User: The target is a DUF3806 domain-containing protein from Pirellulaceae: MPDPAHVVQSSPSAETMRLMDLVAADAAEILDVSLGDSPQVIIEAIDQCVREIQKGCGPELDAEEDLVMLLGSLWGNQIVQALSWQWVNIDLTDSDPPFAAIGVVSPDRDKVIYPFNFVSLCVEKDVLVNILLVYNVLTEKPESAVYDPGSCENVMTRIQHMVPPE

The starting design is a 63-residue minibinder: LPLLDPDNNGLEGPVNYIVTSEKEMEEIVEYFESDPDYEAVVRTLRKKGKRYYIIFIYPRPRQ

The predicted pose of the binder on its target:
Amino acid sequence: MPDPAHVVQSSPSAETMRLMDLVAADAAEILDVSLGDSPQVIIEAIDQCVREIQKGCGPELDAEEDLVMLLGSLWGNQIVQALSWQWVNIDLTDSDPPFAAIGVVSPDRDKVIYPFNFVSLCVEKDVLVNILLVYNVLTEKPESAVYDPGSCENVMTRIQHMVPPE
Amino acid sequence: LPLLDPDNNGLEGPVNYIVTSEKEMEEIVEYFESDPDYEAVVRTLRKKGKRYYIIFIYPRPRQ
Repeated sequence: MPDPAHVVQSSPSAETMRLMDLVAADAAEILDVSLGDSPQVIIEAIDQCVREIQKGCGPELDAEEDLVMLLGSLWGNQIVQALSWQWVNIDLTDSDPPFAAIGVVSPDRDKVIYPFNFVSLCVEKDVLVNILLVYNVLTEKPESAVYDPGSCENVMTRIQHMVPPE
Repeated sequence: LPLLDPDNNGLEGPVNYIVTSEKEMEEIVEYFESDPDYEAVVRTLRKKGKRYYIIFIYPRPRQ
């Protein structure tokens, strides 16, 4: 049973932050959105792109580009900008095996999104795409997603079960 | 308020690494793939002349 005192959060390196910013700008260009567009417009475009990839209709990329890095960097940056969340490295250093992830966490650290992991799951394992839905819940009904401070609850899992069908 | 998935009782946390060393990438992959409960997927990209390895660790279904 993991001890919460052994969860270590740190800032990503300056090199990683710069990479994510550069890759996010490339992603915006590929999606035909502006980085100055509202976060909802950008996140809607990301959500749609992931759904199109699942249907085999994804964008054409250069050989040196990676779709998960493109969409995850842009998505995480929008969450940071729109909600005042923060990029972090999260380490469970005393687990066996050890776990590490890069994600975006809420100011009181009760919520986390792992943008690279989730996009990767969508494209590799065909999971349900709730990227826009989660953003709408966090902006329109934030009181419905409040957890213990520091708990780092994965909202992509938590909210998926709370959203009414349309 | 949201409920946790009642079937999410294993090590299903998201695990990803971003590294620039091919040797470090191979060590991470070998560490996790030596355990049959995990699968490693490696993605690569190049930006500004540097190569990056992005490693994702997924749980495997139990046999």

How does it sit?

Advisor: Its sheet lies against the target, with binder Asn16 and Arg46 making backbone hydrogen bonds to target Ala100 and Glu64. Hydrophobic side chains cover target Met69 and Phe116, flanked by salt bridges. All structures and binding outcomes here are computational estimates, not measurements.

User: What happens with binder Leu1 to Asn and Val15 to Phe?

Advisor: Leu1 has no stable target contact, while Val15, in the first strand, touches target Phe99. The pair is computed to be neutral, so the start remains the working design. The pose shifts and Phe15 adds target Ala100, without evident benefit.

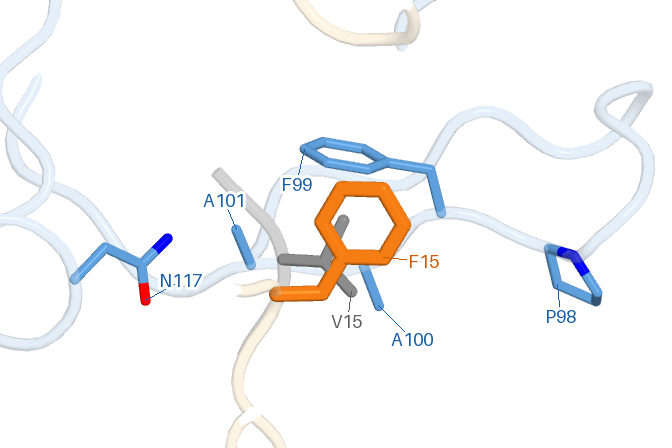
Val15 to Phe near target Phe99 and Ala100, with the old side chain gray, the new orange and target residues blue. These views use one predicted model apiece and draw its polar contacts as dashes; only those that persist from model to model count as bonds in the text.

User: And Leu45 to Phe with Arg46 to Lys?

Advisor: In the second strand, Leu45 touches target Met69 and Arg46 forms a salt bridge with target Glu64. This design strongly outperforms the start in silico and becomes the working design. In a shifted pose, Phe45 reaches target Leu19, Glu65, Asp66 and Met69, while Lys46 keeps the backbone bond but loses the bridge. Broader aromatic packing may explain the gain, though neither mutation is tested alone.

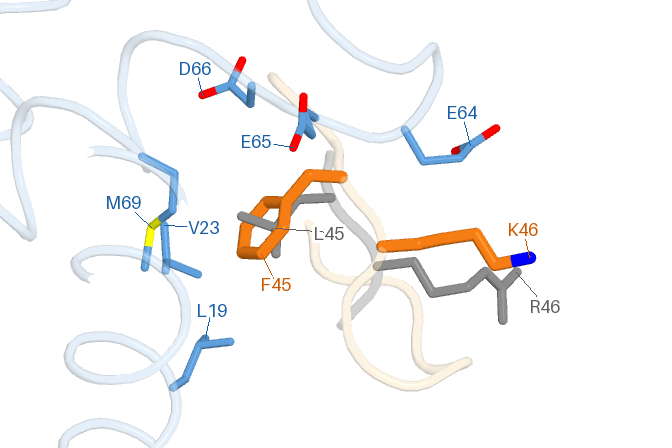
Leu45 to Phe and Arg46 to Lys near target Leu19, Glu64 and Met69.

User: Asp35 to His and Tyr52 to Val?

Advisor: Loop residue Asp35 has no lasting contact; Tyr52, in the third strand, rests on target Leu19. The pair is computed to be very unfavorable. His35 grazes target Pro97 and Val52 still meets Leu19, but the pose moves and binder Glu39 loses its bridge to target Lys125. Valine may be too small here.

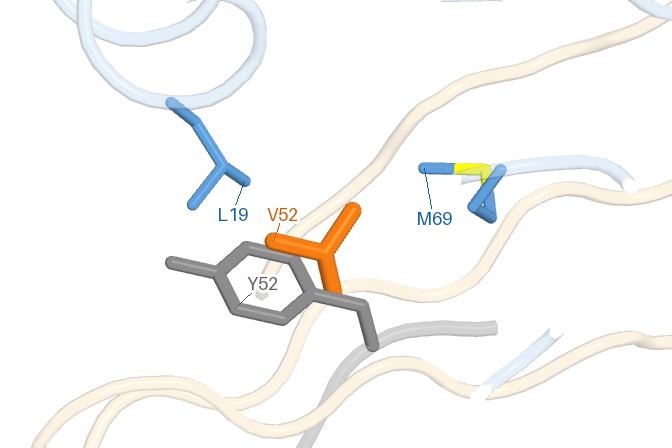
Tyr52 to Val near target Leu19 and Met69.

User: What about Glu12 to Ser and Arg43 to Tyr?

Advisor: Loop residue Glu12 touches target Asn154 and Thr157; Arg43, in the second strand, bridges target Asp66 and Glu124. The design underperforms badly in silico. No reliable pose emerges, so lost charge pairing is only a possible cause.

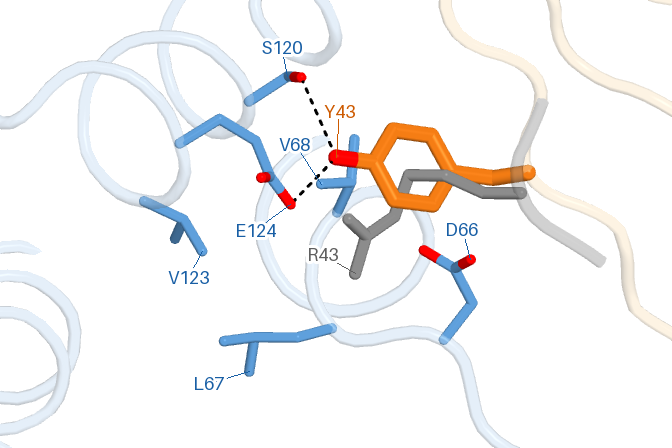
Arg43 to Tyr, with target Asp66, Val68 and Glu124.

User: Phe56 to Tyr and Tyr58 to Phe?

Advisor: In the third strand, Phe56 lies against target Val68, Phe116, Asn117 and Ser120, and Tyr58 hydrogen-bonds to that serine. The swap is computed to be strongly unfavorable. Tyr56 loses Phe116 and Asn117, and Phe58 packs without the hydrogen bond. Either hydroxyl change could be responsible.

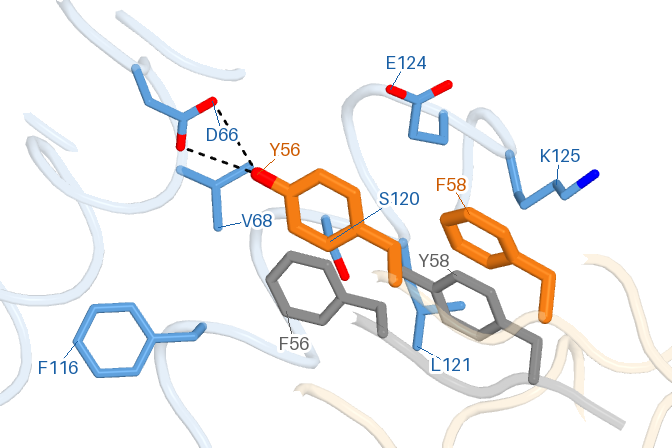
Phe56 to Tyr and Tyr58 to Phe near target Phe116, Ser120 and Leu121.

User: Gly13 to Asn and Lys48 to Leu?

Advisor: Both sit in loops, Gly13 brushing target Leu121 and Lys48 touching target Leu22. This design outperforms the working design in silico and replaces it. Asn13 has no stable contact, Leu48 stays on Leu22, and binder Glu12 gains a bridge to target Arg158. That bridge or the better hydrophobic match may help.

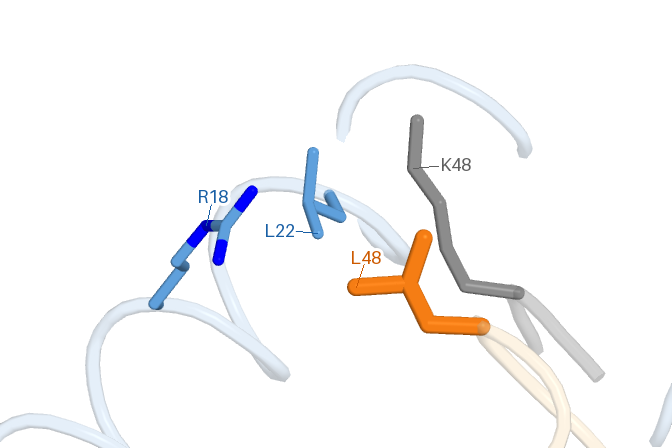
Lys48 to Leu near target Arg18 and Leu22.

User: How about Asn16 to Leu and Lys47 to Tyr?

Advisor: Asn16, in the first strand, hydrogen-bonds to the backbone of target Ile102. Lys47, in the second, crosses target Leu19 and Leu22 to bridge Asp26. The design underperforms heavily in silico. Leu16 contacts target Ile102 and Phe116, and Tyr47 hydrogen-bonds to Asp26. These contacts apparently cannot replace the amide's bond and the salt bridge.

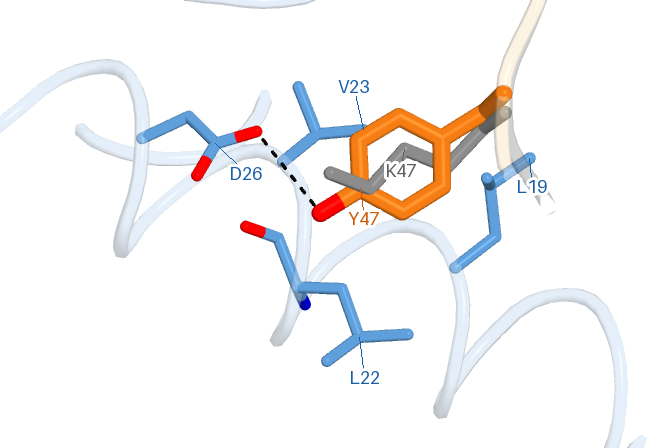
Lys47 to Tyr near target Leu22, Val23 and Asp26.

User: Phe45 to Trp and Phe56 to Ile?

Advisor: Phe45 covers target Leu19, Glu65, Asp66 and Met69; Phe56 covers the patch around target Val68 and Phe116. The result is level in silico, and the working design stays. Trp45 loses Asp66 and Ile56 loses Val68, but binder Ile18 and Ile54 gain packing, perhaps compensating.

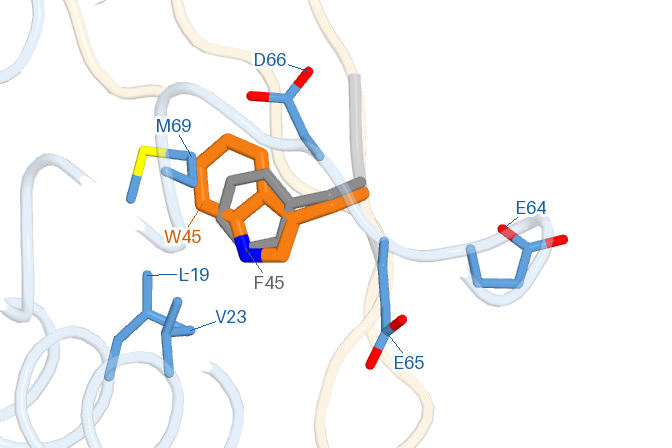
Phe45 to Trp near target Leu19, Glu65 and Met69.

User: Arg43 to Pro and Ile54 to Leu?

Advisor: Arg43 pairs with target Asp66 and Glu124; Ile54, in the third strand, touches target Met69. This is computed to be highly unfavorable. Leu54 keeps Met69, but Pro43 loses contact and the pose shifts. Proline removes the charge and probably distorts the strand.

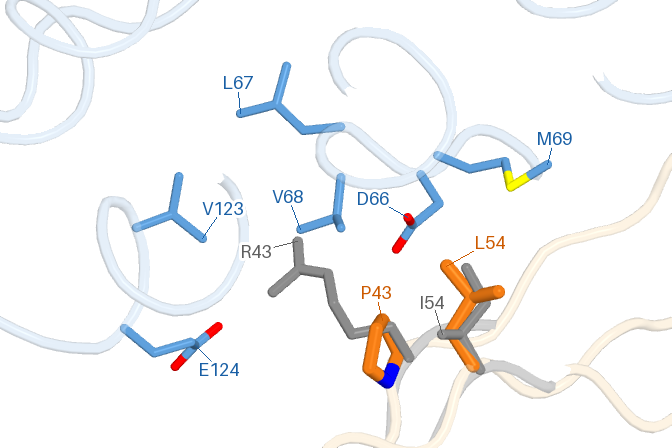
Arg43 to Pro and Ile54 to Leu near target Asp66, Met69 and Glu124.

User: And Tyr31 to Thr with Phe45 to Tyr?

Advisor: Tyr31, in the helix, hydrogen-bonds to target Asp96 and touches Pro97 and Pro98; Phe45 sits by target Leu19 and Met69. The pair is computed to be neutral and is not kept. Thr31 retains only Pro97, while Tyr45 trades Leu19 for target Val23, Leu70 and a hydrogen bond to Asp26. Gains and losses may cancel.

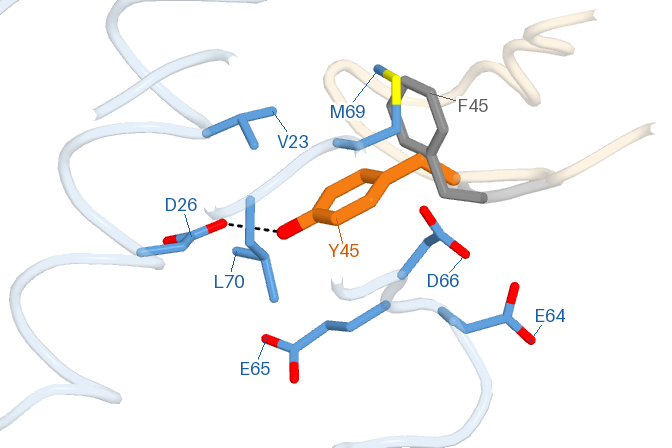
Phe45 to Tyr near target Val23, Asp26 and Met69.

User: Lys47 to Ile and Tyr58 to Asn?

Advisor: Lys47 bridges target Asp26; Tyr58 bonds to target Ser120 and leans on Leu121 and Lys125. The design underperforms in silico. Ile47 adds target Val23 but gives up the bridge, and Asn58 hardly reaches Leu121. Losing the ring and its hydroxyl plausibly contributes.

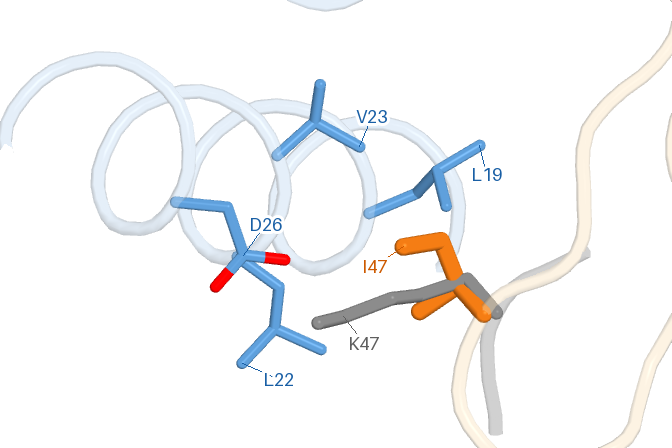
Lys47 to Ile near target Leu19, Val23 and Asp26.

User: Arg43 to Val and Phe56 to Trp?

Advisor: Both touch target Val68, with Arg43 also bridging its acidic partners and Phe56 meeting target Phe116. The pair is computed to be very unfavorable. The pose is too uncertain to assign contacts; lost charge and crowding are both possible.

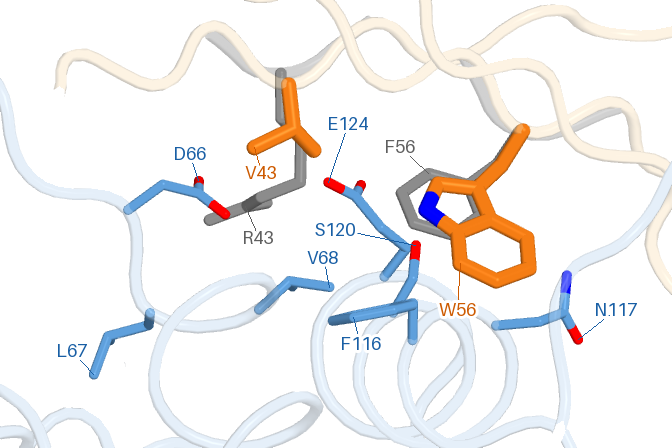
Arg43 to Val and Phe56 to Trp, overlaid on the earlier pose, with target Asp66, Phe116 and Glu124.

User: What about Glu12 to Gln and Lys47 to Phe?

Advisor: Glu12 bridges target Arg158, and Lys47 bridges target Asp26. The design underperforms by a wide margin in silico. Gln12 only skims the loop around target Asn154, while Phe47 lies on target Leu19, Leu22 and Val23. Losing both bridges is a likely cost.

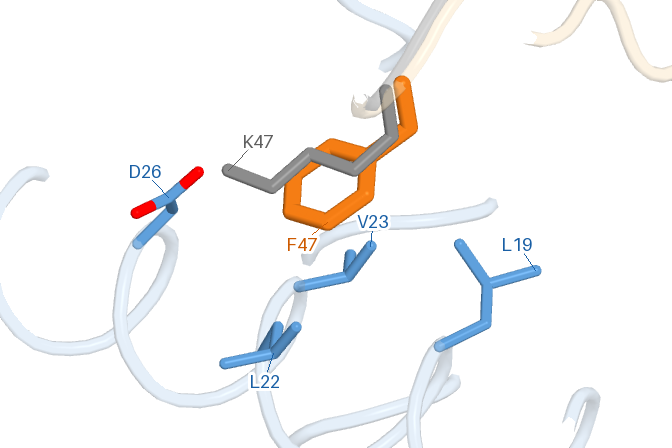
Lys47 to Phe near target Leu19, Leu22 and Asp26.

User: Asn16 to Tyr and Arg43 to Glu?

Advisor: Asn16 bonds to target Ala100 and Ile102, and Arg43 to target Asp66 and Glu124. The change is computed to be strongly unfavorable. Tyr16 loses the backbone pairing with Ala100, and Glu43 puts a negative charge beside both acids, probably repelling them.

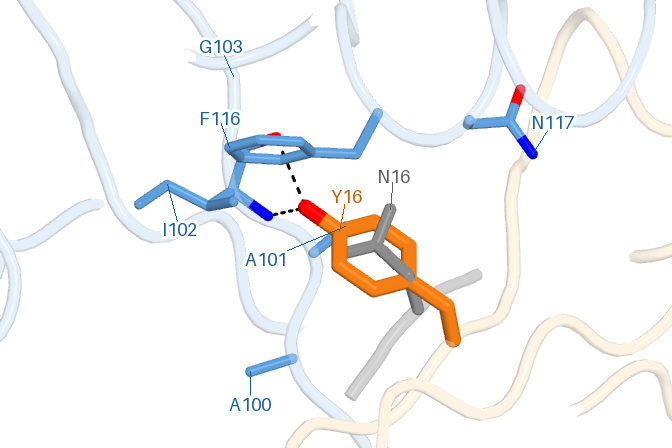
Asn16 to Tyr near target Ala100, Ala101 and Ile102.

User: Lys47 to Val and Tyr52 to Leu?

Advisor: Both touch target Leu19; Lys47 also bridges target Asp26, and Tyr52 hydrogen-bonds to target Glu15. The design roughly ties in silico and is not adopted. Val47 keeps Leu19 and target Leu22, while Leu52 adds target Met69. Packing may offset the lost polar contacts, so the Asp26 bridge looks dispensable here.

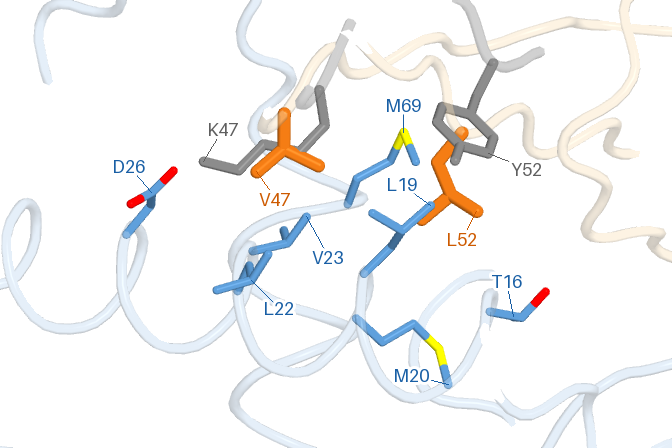
Lys47 to Val and Tyr52 to Leu near target Leu19, Leu22 and Met69.

User: Leu11 to Gln and Tyr31 to Ser?

Advisor: Loop residue Leu11 touches target Leu121, and Tyr31 meets target Asp96, Pro97 and Pro98. The pair is computed to be favorable and joins the working design. Ser31 loses contact, but Gln11 reaches target Phe118, Leu121 and Thr157, its backbone bonding to Asn154. Binder Leu3, Leu4 and Asn9 also gain contacts, suggesting a better-seated loop.

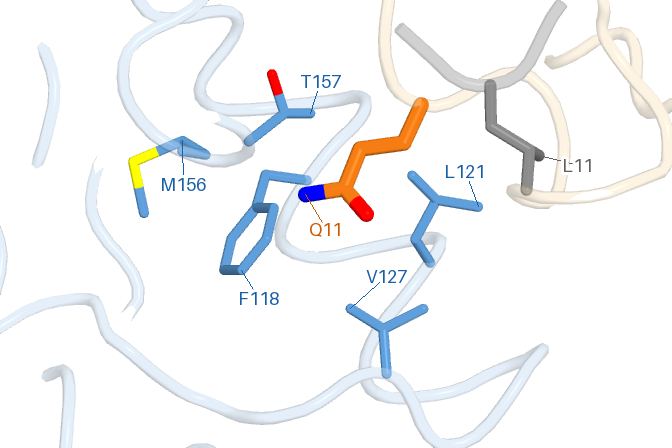
Leu11 to Gln near target Phe118, Leu121 and Thr157.

User: Asn16 to Leu and Arg43 to Tyr?

Advisor: Asn16 still bonds to target Ala100 and Ile102, and Arg43 bridges target Asp66 and Glu124. The design underperforms in silico. Leu16 keeps the backbone pairing but trades its side-chain bond for packing, and Tyr43 hydrogen-bonds to target Ser120 and Glu124. A neutral hydroxyl may be a poor substitute for arginine's charge.

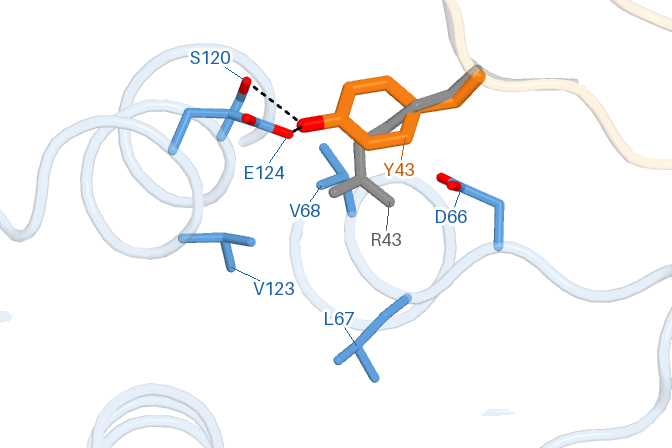
Arg43 to Tyr near target Asp66, Ser120 and Glu124.

User: Which design is best overall?

Advisor: The one carrying Leu11 to Gln, Gly13 to Asn, Tyr31 to Ser, Leu45 to Phe, Arg46 to Lys and Lys48 to Leu. It far outperforms the start in silico, with a confidently predicted interface: LPLLDPDNNGQENPVNYIVTSEKEMEEIVESFESDPDYEAVVRTFKKLGKRYYIIFIYPRPRQ

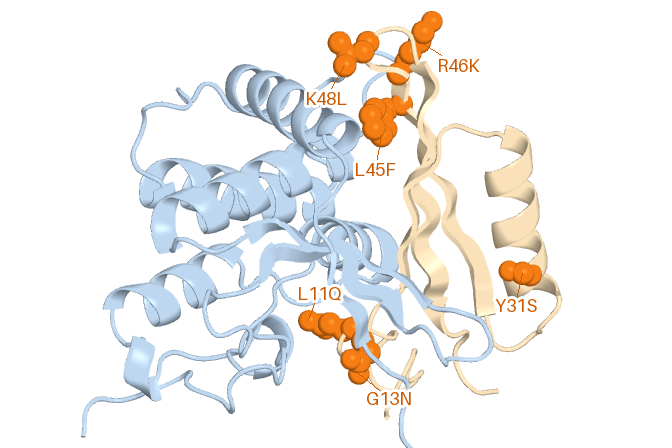
The final complex, with the target pale blue, the binder pale orange and side chains that differ from the start as orange spheres.

User: What does this target want from a binder?

Advisor: The predictions favor backbone pairing from binder positions 16 and 46 to target Ala100 and Glu64, an aromatic at 45 over target Met69, and a nonpolar side chain such as Phe at 56 against target Phe116. They also favor Arg43 between target Asp66 and Glu124, Asn16 bonding to target Ile102, and Tyr58 bonding to target Ser120. At the edges, Gln11 and Glu12 engage the loop around target Asn154, and Leu48 suits target Leu22.

They disfavor replacing binder Arg43, Asn16, Glu12 or Tyr58, putting aromatics at 47, or enlarging Phe56. Because the mutations come in pairs, each single-position preference remains an inference.